Reading side-chain swaps in a minibinder against UvsY

The target is UvsY: MNLEDLKEEAKKDLPILNHEHMEQESFKNQIIKPKWLEYKTNFEQLLIMRRSEHQKLYREKWEYYGGKSDAKVYAARPFDIKVLKNDLQMYIQSDDEILELQNKIAYYELIIKYIEGVVKSIDNRGWDIRHAQDWKKFEAGMI

The starting minibinder is: NNNDSDDALFEAVARRFIEKFERSGTIGGVPDWEIEEYLVLMVERVKDPDLLARARAILALVRERRRREAQ

A model of the two together, with the target as the first chain:
Amino acid sequence: MNLEDLKEEAKKDLPILNHEHMEQESFKNQIIKPKWLEYKTNFEQLLIMRRSEHQKLYREKWEYYGGKSDAKVYAARPFDIKVLKNDLQMYIQSDDEILELQNKIAYYELIIKYIEGVVKSIDNRGWDIRHAQDWKKFEAGMI
Amino acid sequence: NNNDSDDALFEAVARRFIEKFERSGTIGGVPDWEIEEYLVLMVERVKDPDLLARARAILALVRERRRREAQ
């Protein structure tokens, strides 16, 4: 699952492990932050394509439940209930393909929100490294 | 028209996706099974012949890569 894979990657990226070489931990931020920002843009672009897919599917289902699709569509998937125009949205919103696509869209929104949290944690990691370096300088008598 | 602007947006985003894959062989953070799903969608909707040919080439590459990983 994409979210669990991203969580595993964040678990490797976020800890400050080499306390003796904080400069290397600081350089790590310069590597991981652009990577996670690229992940965010990739998933935002995927979400745009899924939303476009949803618009097309919605139009298709509007025609289908309204009885206005090609005859071969109804031969393959029969639907002979006359649905009033006021009821069309109810049929579309309960359609299994629409629900599945809406769930995919919601999942991408969740992934993007998670990545935003990781980026924020990377920024916090930078402040934590600076604080730890200042404390080491204090202990050594440099400040 | 909503359809024309939506198709133009889709194709612009598809172009960026294809260009990213061509540069690096991957889409960062996106597994091959998901890359394949989007390439199938692009092959179905992209009208620019050059972009369509590139999408098909990448789709074949990703399918072969997935086949090897399943073995």

Nothing here is measured in a lab: all structures and outcomes are computed predictions.

One would expect the Asn3Glu+Leu9Tyr+Arg45Gln variant to bind much more weakly than the starting design, our first reference. Glu3 turns a hydrogen bond with target Arg59 into a salt bridge, Tyr9 still rests against target Ile48, and Gln45 replaces a like-charge encounter with target Lys56 by a hydrogen bond. These look harmless, but binder positions 6 and 45 both let go of target Ser52. No single swap can be blamed.

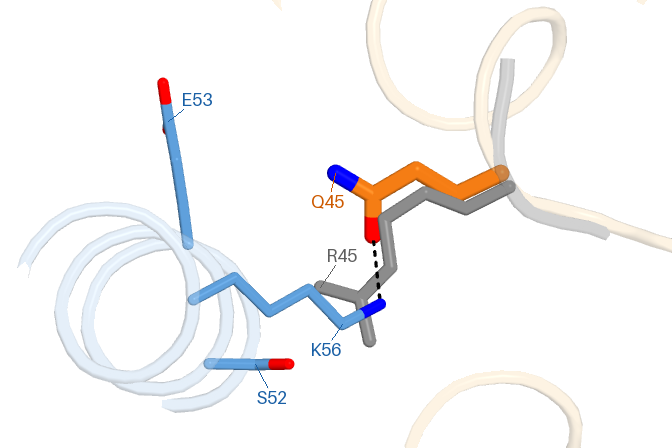
Arg45Gln beside target Ser52, Glu53 and Lys56, with the old side chain gray, the new one orange and the target's residues blue. In every panel, a dashed line is a polar contact in that particular model; a bond that most other predictions lack is treated as absent in the text.

With Asn3Asp+Arg45Met, predicted binding is enhanced. Met45 lies along target Ser52, Glu53 and Lys56, plausibly keeping arginine's reach without its repulsion from the lysine. Binder Phe10 gains contact with target Ser52, and binder Phe17 and Leu41 with target Met49. This apparently outweighs the polar links that binder positions 3, 6 and 7 lose. Both swaps enter the reference.

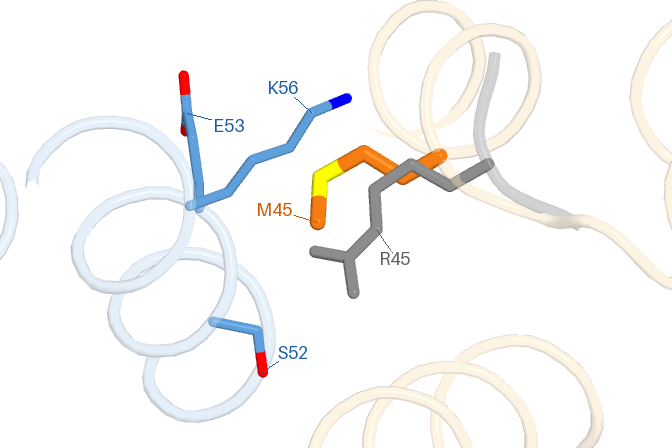
Arg45Met beside target Ser52, Glu53 and Lys56.

As a result of Asp6Glu+Arg16Ile, predicted affinity is essentially neither gained nor lost. The longer Glu6 keeps aspartate's salt bridge to target Arg59 and also reaches target Gln55, while position 16 only grazes target Gln45 with either side chain. Neither swap is kept.

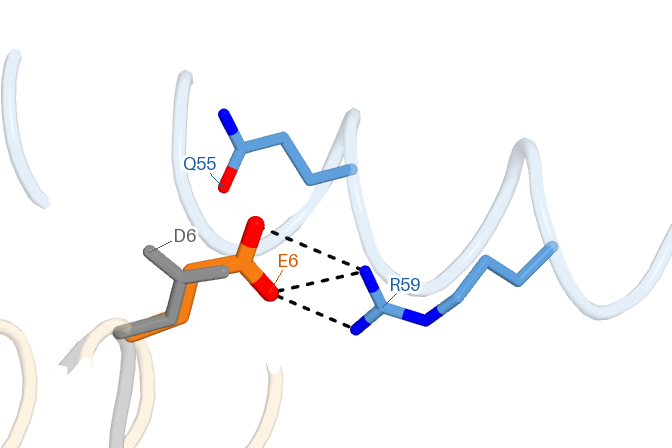
Asp6Glu beside target Gln55 and Arg59.

Arg16Lys+Leu41Val seems to diminish computed affinity sharply. Lys16 remains peripheral, but in the second helix the shorter Val41 loses leucine's contact with target Met49, retaining only target Glu53. Lost hydrophobic packing is the likelier cause, and a new salt bridge from binder Glu37 to target Lys104 does not compensate.

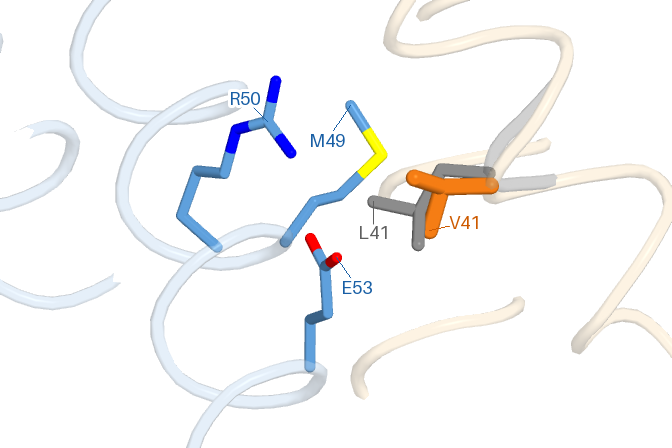
Leu41Val beside target Met49, Arg50 and Glu53.

Arg16Leu+Glu44Met: a far worse binder, by prediction. Two charged residues that merely brush target Gln45 and Lys56 become hydrophobic, and the variant cannot be placed reliably on the target. Such faint contacts do not explain the loss.

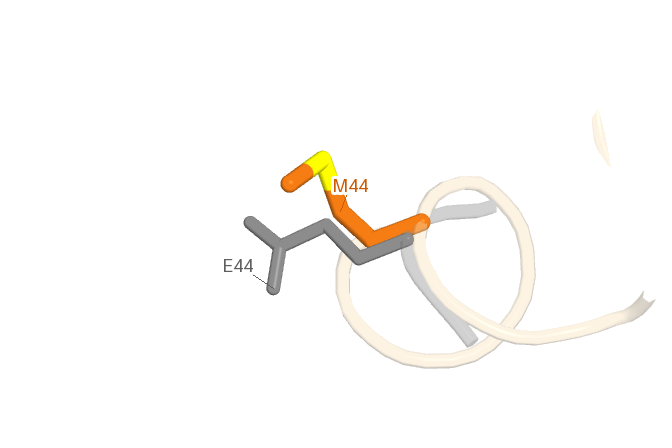
Glu44Met, overlaid on the earlier design's pose, with no target residue near enough to draw.

Ile27Gly+Leu41Val+Met45Lys, compared with the reference, is predicted to reduce affinity greatly. No dependable complex emerges, so we reason from the old contacts. Glycine removes the loop side chain that leans on target Asn42, valine again shortens the reach toward target Met49, and lysine returns a positive charge beside target Lys56.

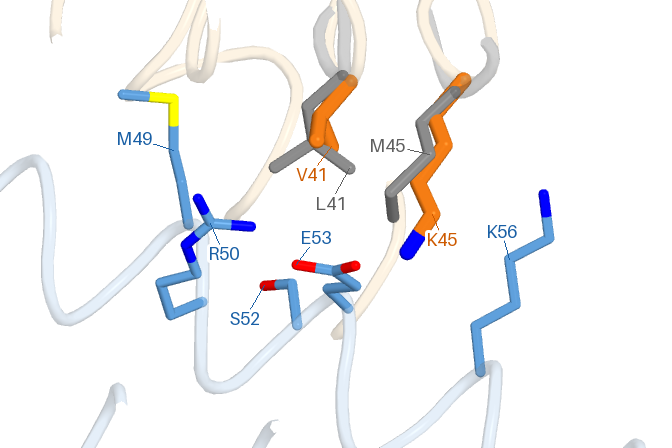
Leu41Val+Met45Lys, overlaid on the earlier design's pose, near target Met49, Glu53 and Lys56.

One would expect the Phe10Met+Ala14Asp+Glu34Phe variant to bind far more weakly, and its placement is uncertain. It gives up an aromatic ring against target Met49 and Ser52, and brings a charge near that same hydrophobic methionine. Phenylalanine also cannot supply the hydrogen bonds that Glu34 makes to target Asn2 and Tyr108.

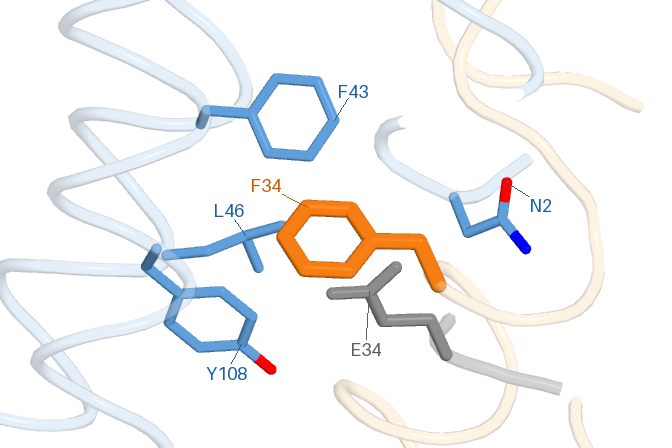
Glu34Phe beside target Asn2, Phe43, Leu46 and Tyr108.

With Gly29Thr+Val30Tyr+Leu41Ile, modelled binding is greatly diminished, leaving no trustworthy arrangement to inspect. In the reference, loop residue Val30 nestles against target Phe43 and Leu46. Tyrosine may be too large there, threonine may restrict the loop's backbone, and isoleucine's branching may alter the fit against target Met49.

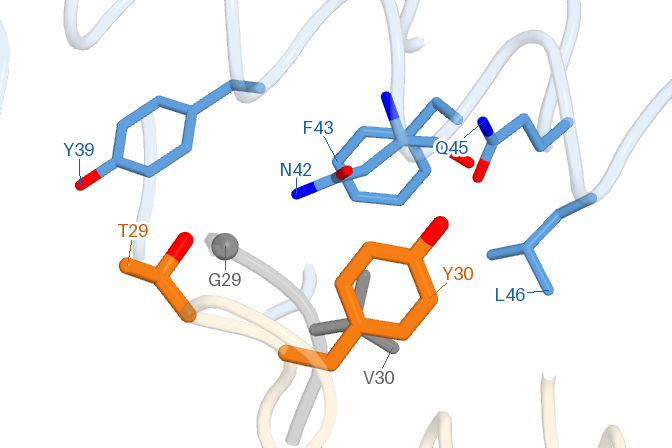
Gly29Thr+Val30Tyr beside target Tyr39, Asn42, Phe43 and Leu46.

As a result of Ala14Val+Val30Ala, much predicted affinity is lost, along with any clear binding position. Alanine probably covers target Phe43 and Leu46 less well than Val30 does, while valine at 14 adds bulk where alanine just skims target Met49. Either could matter.

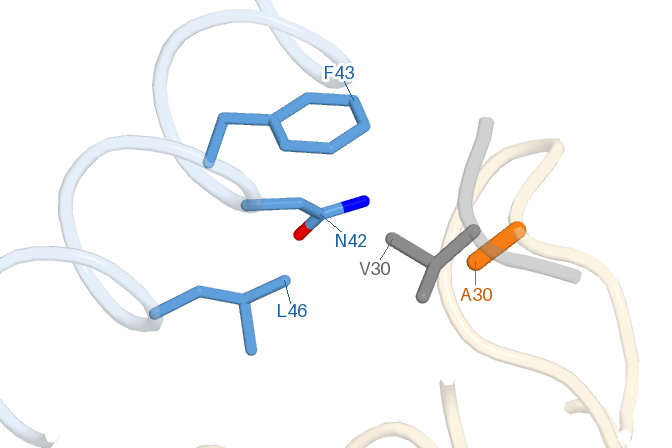
Val30Ala, overlaid on the earlier design's pose, near target Asn42, Phe43 and Leu46.

Lys20Tyr+Gly28Asp+Pro31Thr seems to cut computed affinity severely, and the new contacts cannot be read with confidence. In the reference, Lys20 hydrogen-bonds to target Asn42 and Gln45, the Gly28 backbone bonds to the same asparagine, and Pro31 touches target Asn2. Replacing flexible glycine and rigid proline may reshape the loop, while tyrosine may miss lysine's partners.

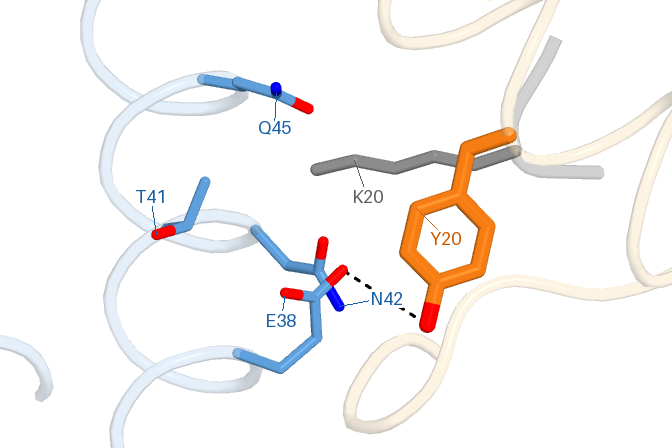
Lys20Tyr beside target Glu38, Thr41, Asn42 and Gln45.

Val13Tyr+Arg16Ser+Pro31Ser: a much poorer predicted binder. Tyr13 keeps valine's contacts with target Gln45, Ile48 and Met49, Ser16 stays marginal, and Ser31 releases target Asn2. Elsewhere, binder Phe17 and Leu41 leave target Met49, and binder Tyr38 loses its hydrogen bond to target Tyr108. Perhaps the large new ring props the surfaces apart: a swap can keep its own contacts yet disturb others.

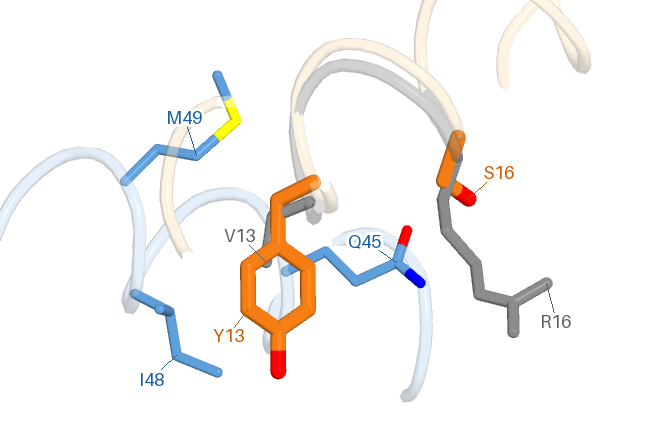
Val13Tyr+Arg16Ser beside target Gln45, Ile48 and Met49.

Phe10Tyr+Tyr38His is predicted to reduce affinity, plainly though not drastically. Both new rings keep the old packing partners, which may limit the damage, but the shorter His38 loses hydrogen bonds to target Arg50 and the backbone of target Leu46. Binder Phe17 and Leu41 also slip off target Met49, and binder Met45 off target Glu53. A new salt bridge from binder Lys20 to target Glu38 is not enough.

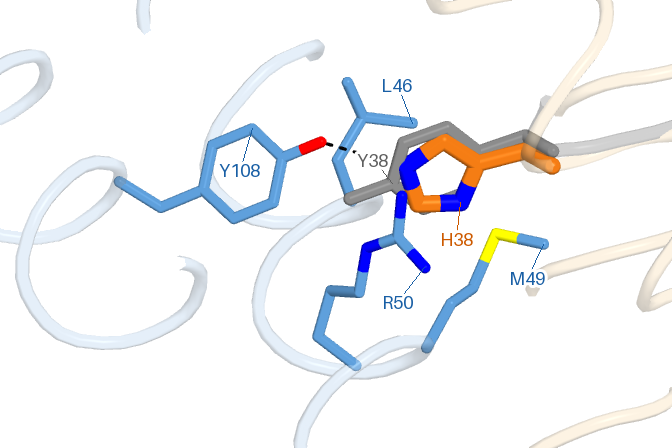
Tyr38His beside target Leu46, Met49, Arg50 and Tyr108.

One would expect the Asp6Asn+Ala8Arg+Arg65Lys variant to bind more tightly than the reference. Asn6 trades a salt bridge with target Arg59 for hydrogen bonds to the backbone and side chain of target Ser52, and also touches target Gln55. An amide can donate hydrogen bonds as well as accept them, which may suit this spot. Binder Asp7 regains its salt bridge to target Lys56, although binder Lys47 now brings a like charge nearby. Positions 8 and 65 make no lasting target contact, so Asn6 is the likeliest contributor, though it is not tested alone. All three swaps join the reference.

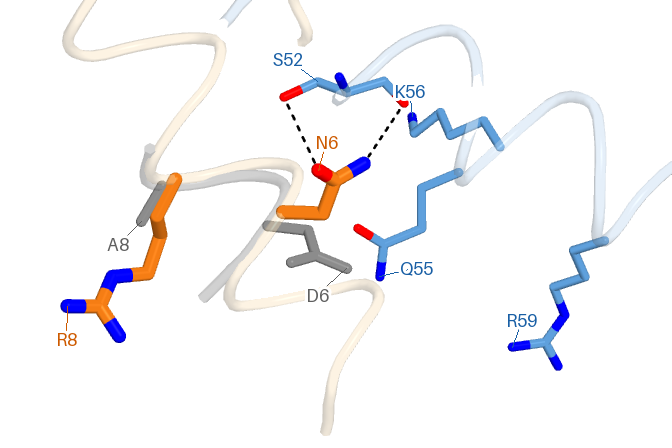
Asp6Asn+Ala8Arg with target Ser52, Gln55, Lys56 and Arg59.

With Gly29Asn+Pro31Leu, predicted binding is much diminished, and the binder's position becomes unclear. Gly29 only skirts target Asn2, Leu6, Tyr39 and Phe43, while Pro31 rests on target Asn2. Such light contacts suggest that the pair matters more for the shape of the loop.

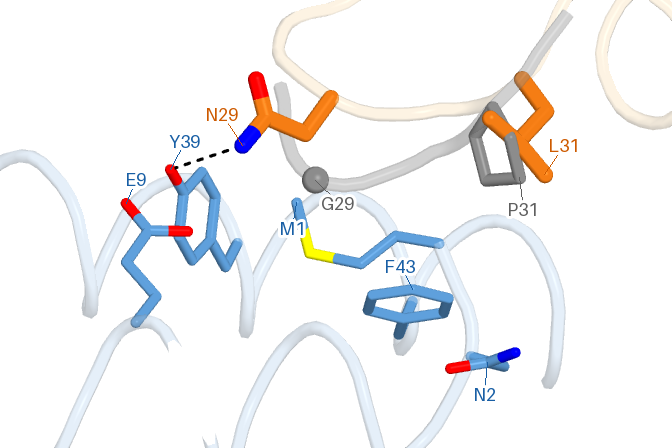
Gly29Asn+Pro31Leu beside target Asn2, Tyr39 and Phe43.

As a result of Phe17Leu+Leu41Arg, a great deal of modelled affinity is lost. The smaller Leu17 keeps target Met49 but no longer reaches target Leu46, and Arg41 abandons that methionine while forming a salt bridge with target Glu53. Even with binder Glu37 now pairing with target Lys104, charge pairs appear a poor exchange for hydrophobic contact here.

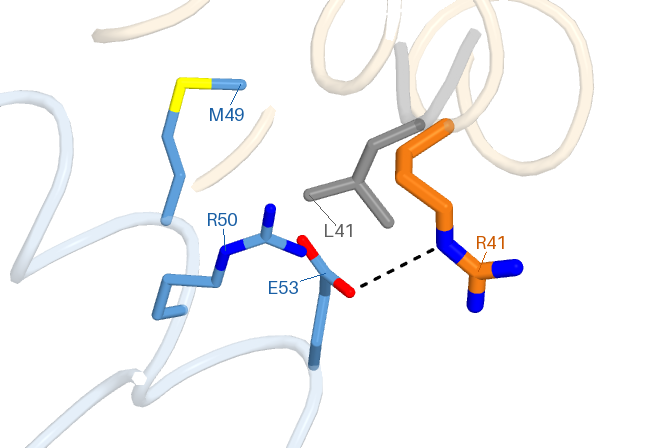
Leu41Arg beside target Met49, Arg50 and Glu53.

Phe10Ile+Arg16Phe+Glu34Ala seems to lower predicted affinity steeply, with no credible complex to examine. Isoleucine replaces the flat ring against target Met49 and Ser52, Phe16 adds a hydrophobic group at the rim, and alanine removes Glu34's hydrogen bond to target Tyr108. Their shares cannot be separated.

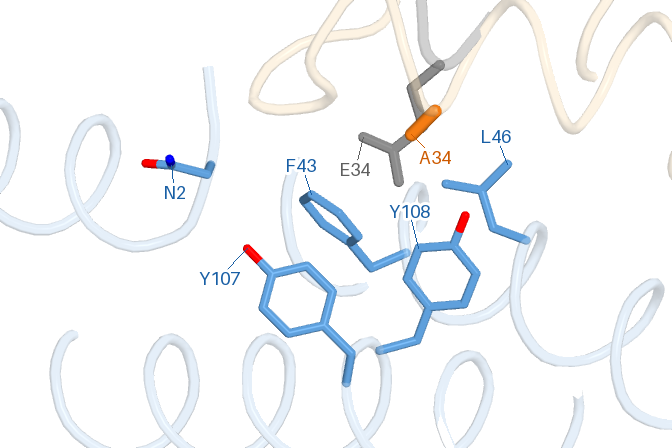
Glu34Ala beside target Asn2, Phe43, Leu46, Tyr107 and Tyr108.

Ala14Leu+Gly29Ile+Tyr38Val: a far weaker binder as computed, and one without a settled orientation. Tyr38 spans target Leu46, Met49, Arg50 and Tyr108, combining packing with hydrogen bonds, and valine is unlikely to manage either job. The other swaps enlarge small residues near the target and may add crowding.

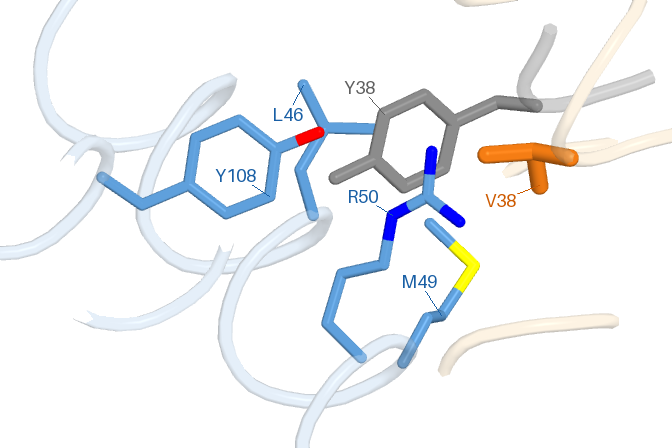
Tyr38Val beside target Leu46, Met49, Arg50 and Tyr108.

Lys20Arg+Ile27Pro+Glu34Ala, compared with the reference, is predicted to reduce affinity heavily, and its docking is unresolved. Arginine keeps the charge but perhaps not the geometry for bonding to target Asn42 and Gln45. Proline constrains the loop beside that asparagine, and alanine again forfeits the hydrogen bond to target Tyr108.

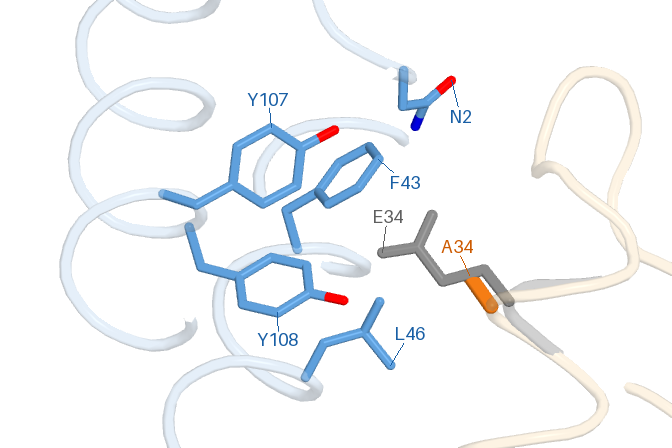
Glu34Ala, overlaid on the earlier design's pose, near target Phe43, Leu46 and Tyr108.

One would expect the Phe10Leu+Phe17Val+Met45Gly variant to bind much more weakly. Its bound structure is in doubt, but every swap shrinks a side chain. Two rings that cover target Met49 disappear, and glycine removes the packing against target Glu53 and Lys56 while possibly loosening the binder's second helix.

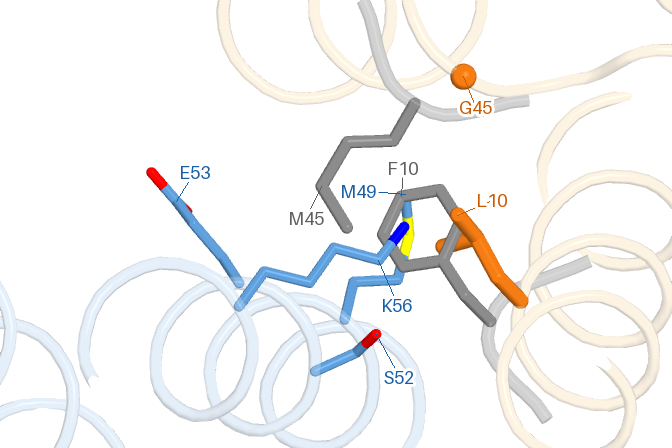
Phe10Leu+Met45Gly beside target Met49, Ser52, Glu53 and Lys56.

The best design overall carries Asn3Asp+Asp6Asn+Ala8Arg+Arg45Met+Arg65Lys. Its interface is modelled with confidence, and it is predicted to bind far better than the start.

Its sequence is: NNDDSNDRLFEAVARRFIEKFERSGTIGGVPDWEIEEYLVLMVEMVKDPDLLARARAILALVREKRRREAQ

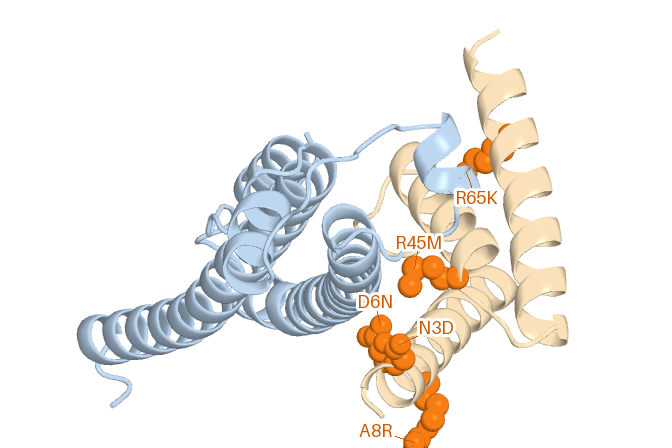
The whole final complex, with the target pale blue, the binder pale orange and side chains that differ from the start as orange spheres.

The predictions favor a binder that closely covers the hydrophobic patch around target Leu46, Ile48 and Met49. On the binder, this means aromatic rings at 10 and 17, compact valines at 13 and 30, leucines at 9 and 41, methionine at 42, and a tyrosine at 38 that both packs and hydrogen-bonds. At 45, they favor a long, uncharged side chain beside target Glu53 and Lys56.

Around this patch, the favored design places polar partners: binder Asn6 for target Ser52, binder Lys20 and the Gly28 backbone for target Asn42, and binder Glu34 for target Tyr108. Acidic binder residues at 3, 7 and 37 meet target Arg59, Lys56 and Arg50, respectively.

The predictions argue against shrinking the central hydrophobic residues or trading them for salt bridges, enlarging binder positions 13 and 14, and disturbing the glycines and proline of the binder's loop. Since every variant combines swaps, each preference for a single position remains an inference.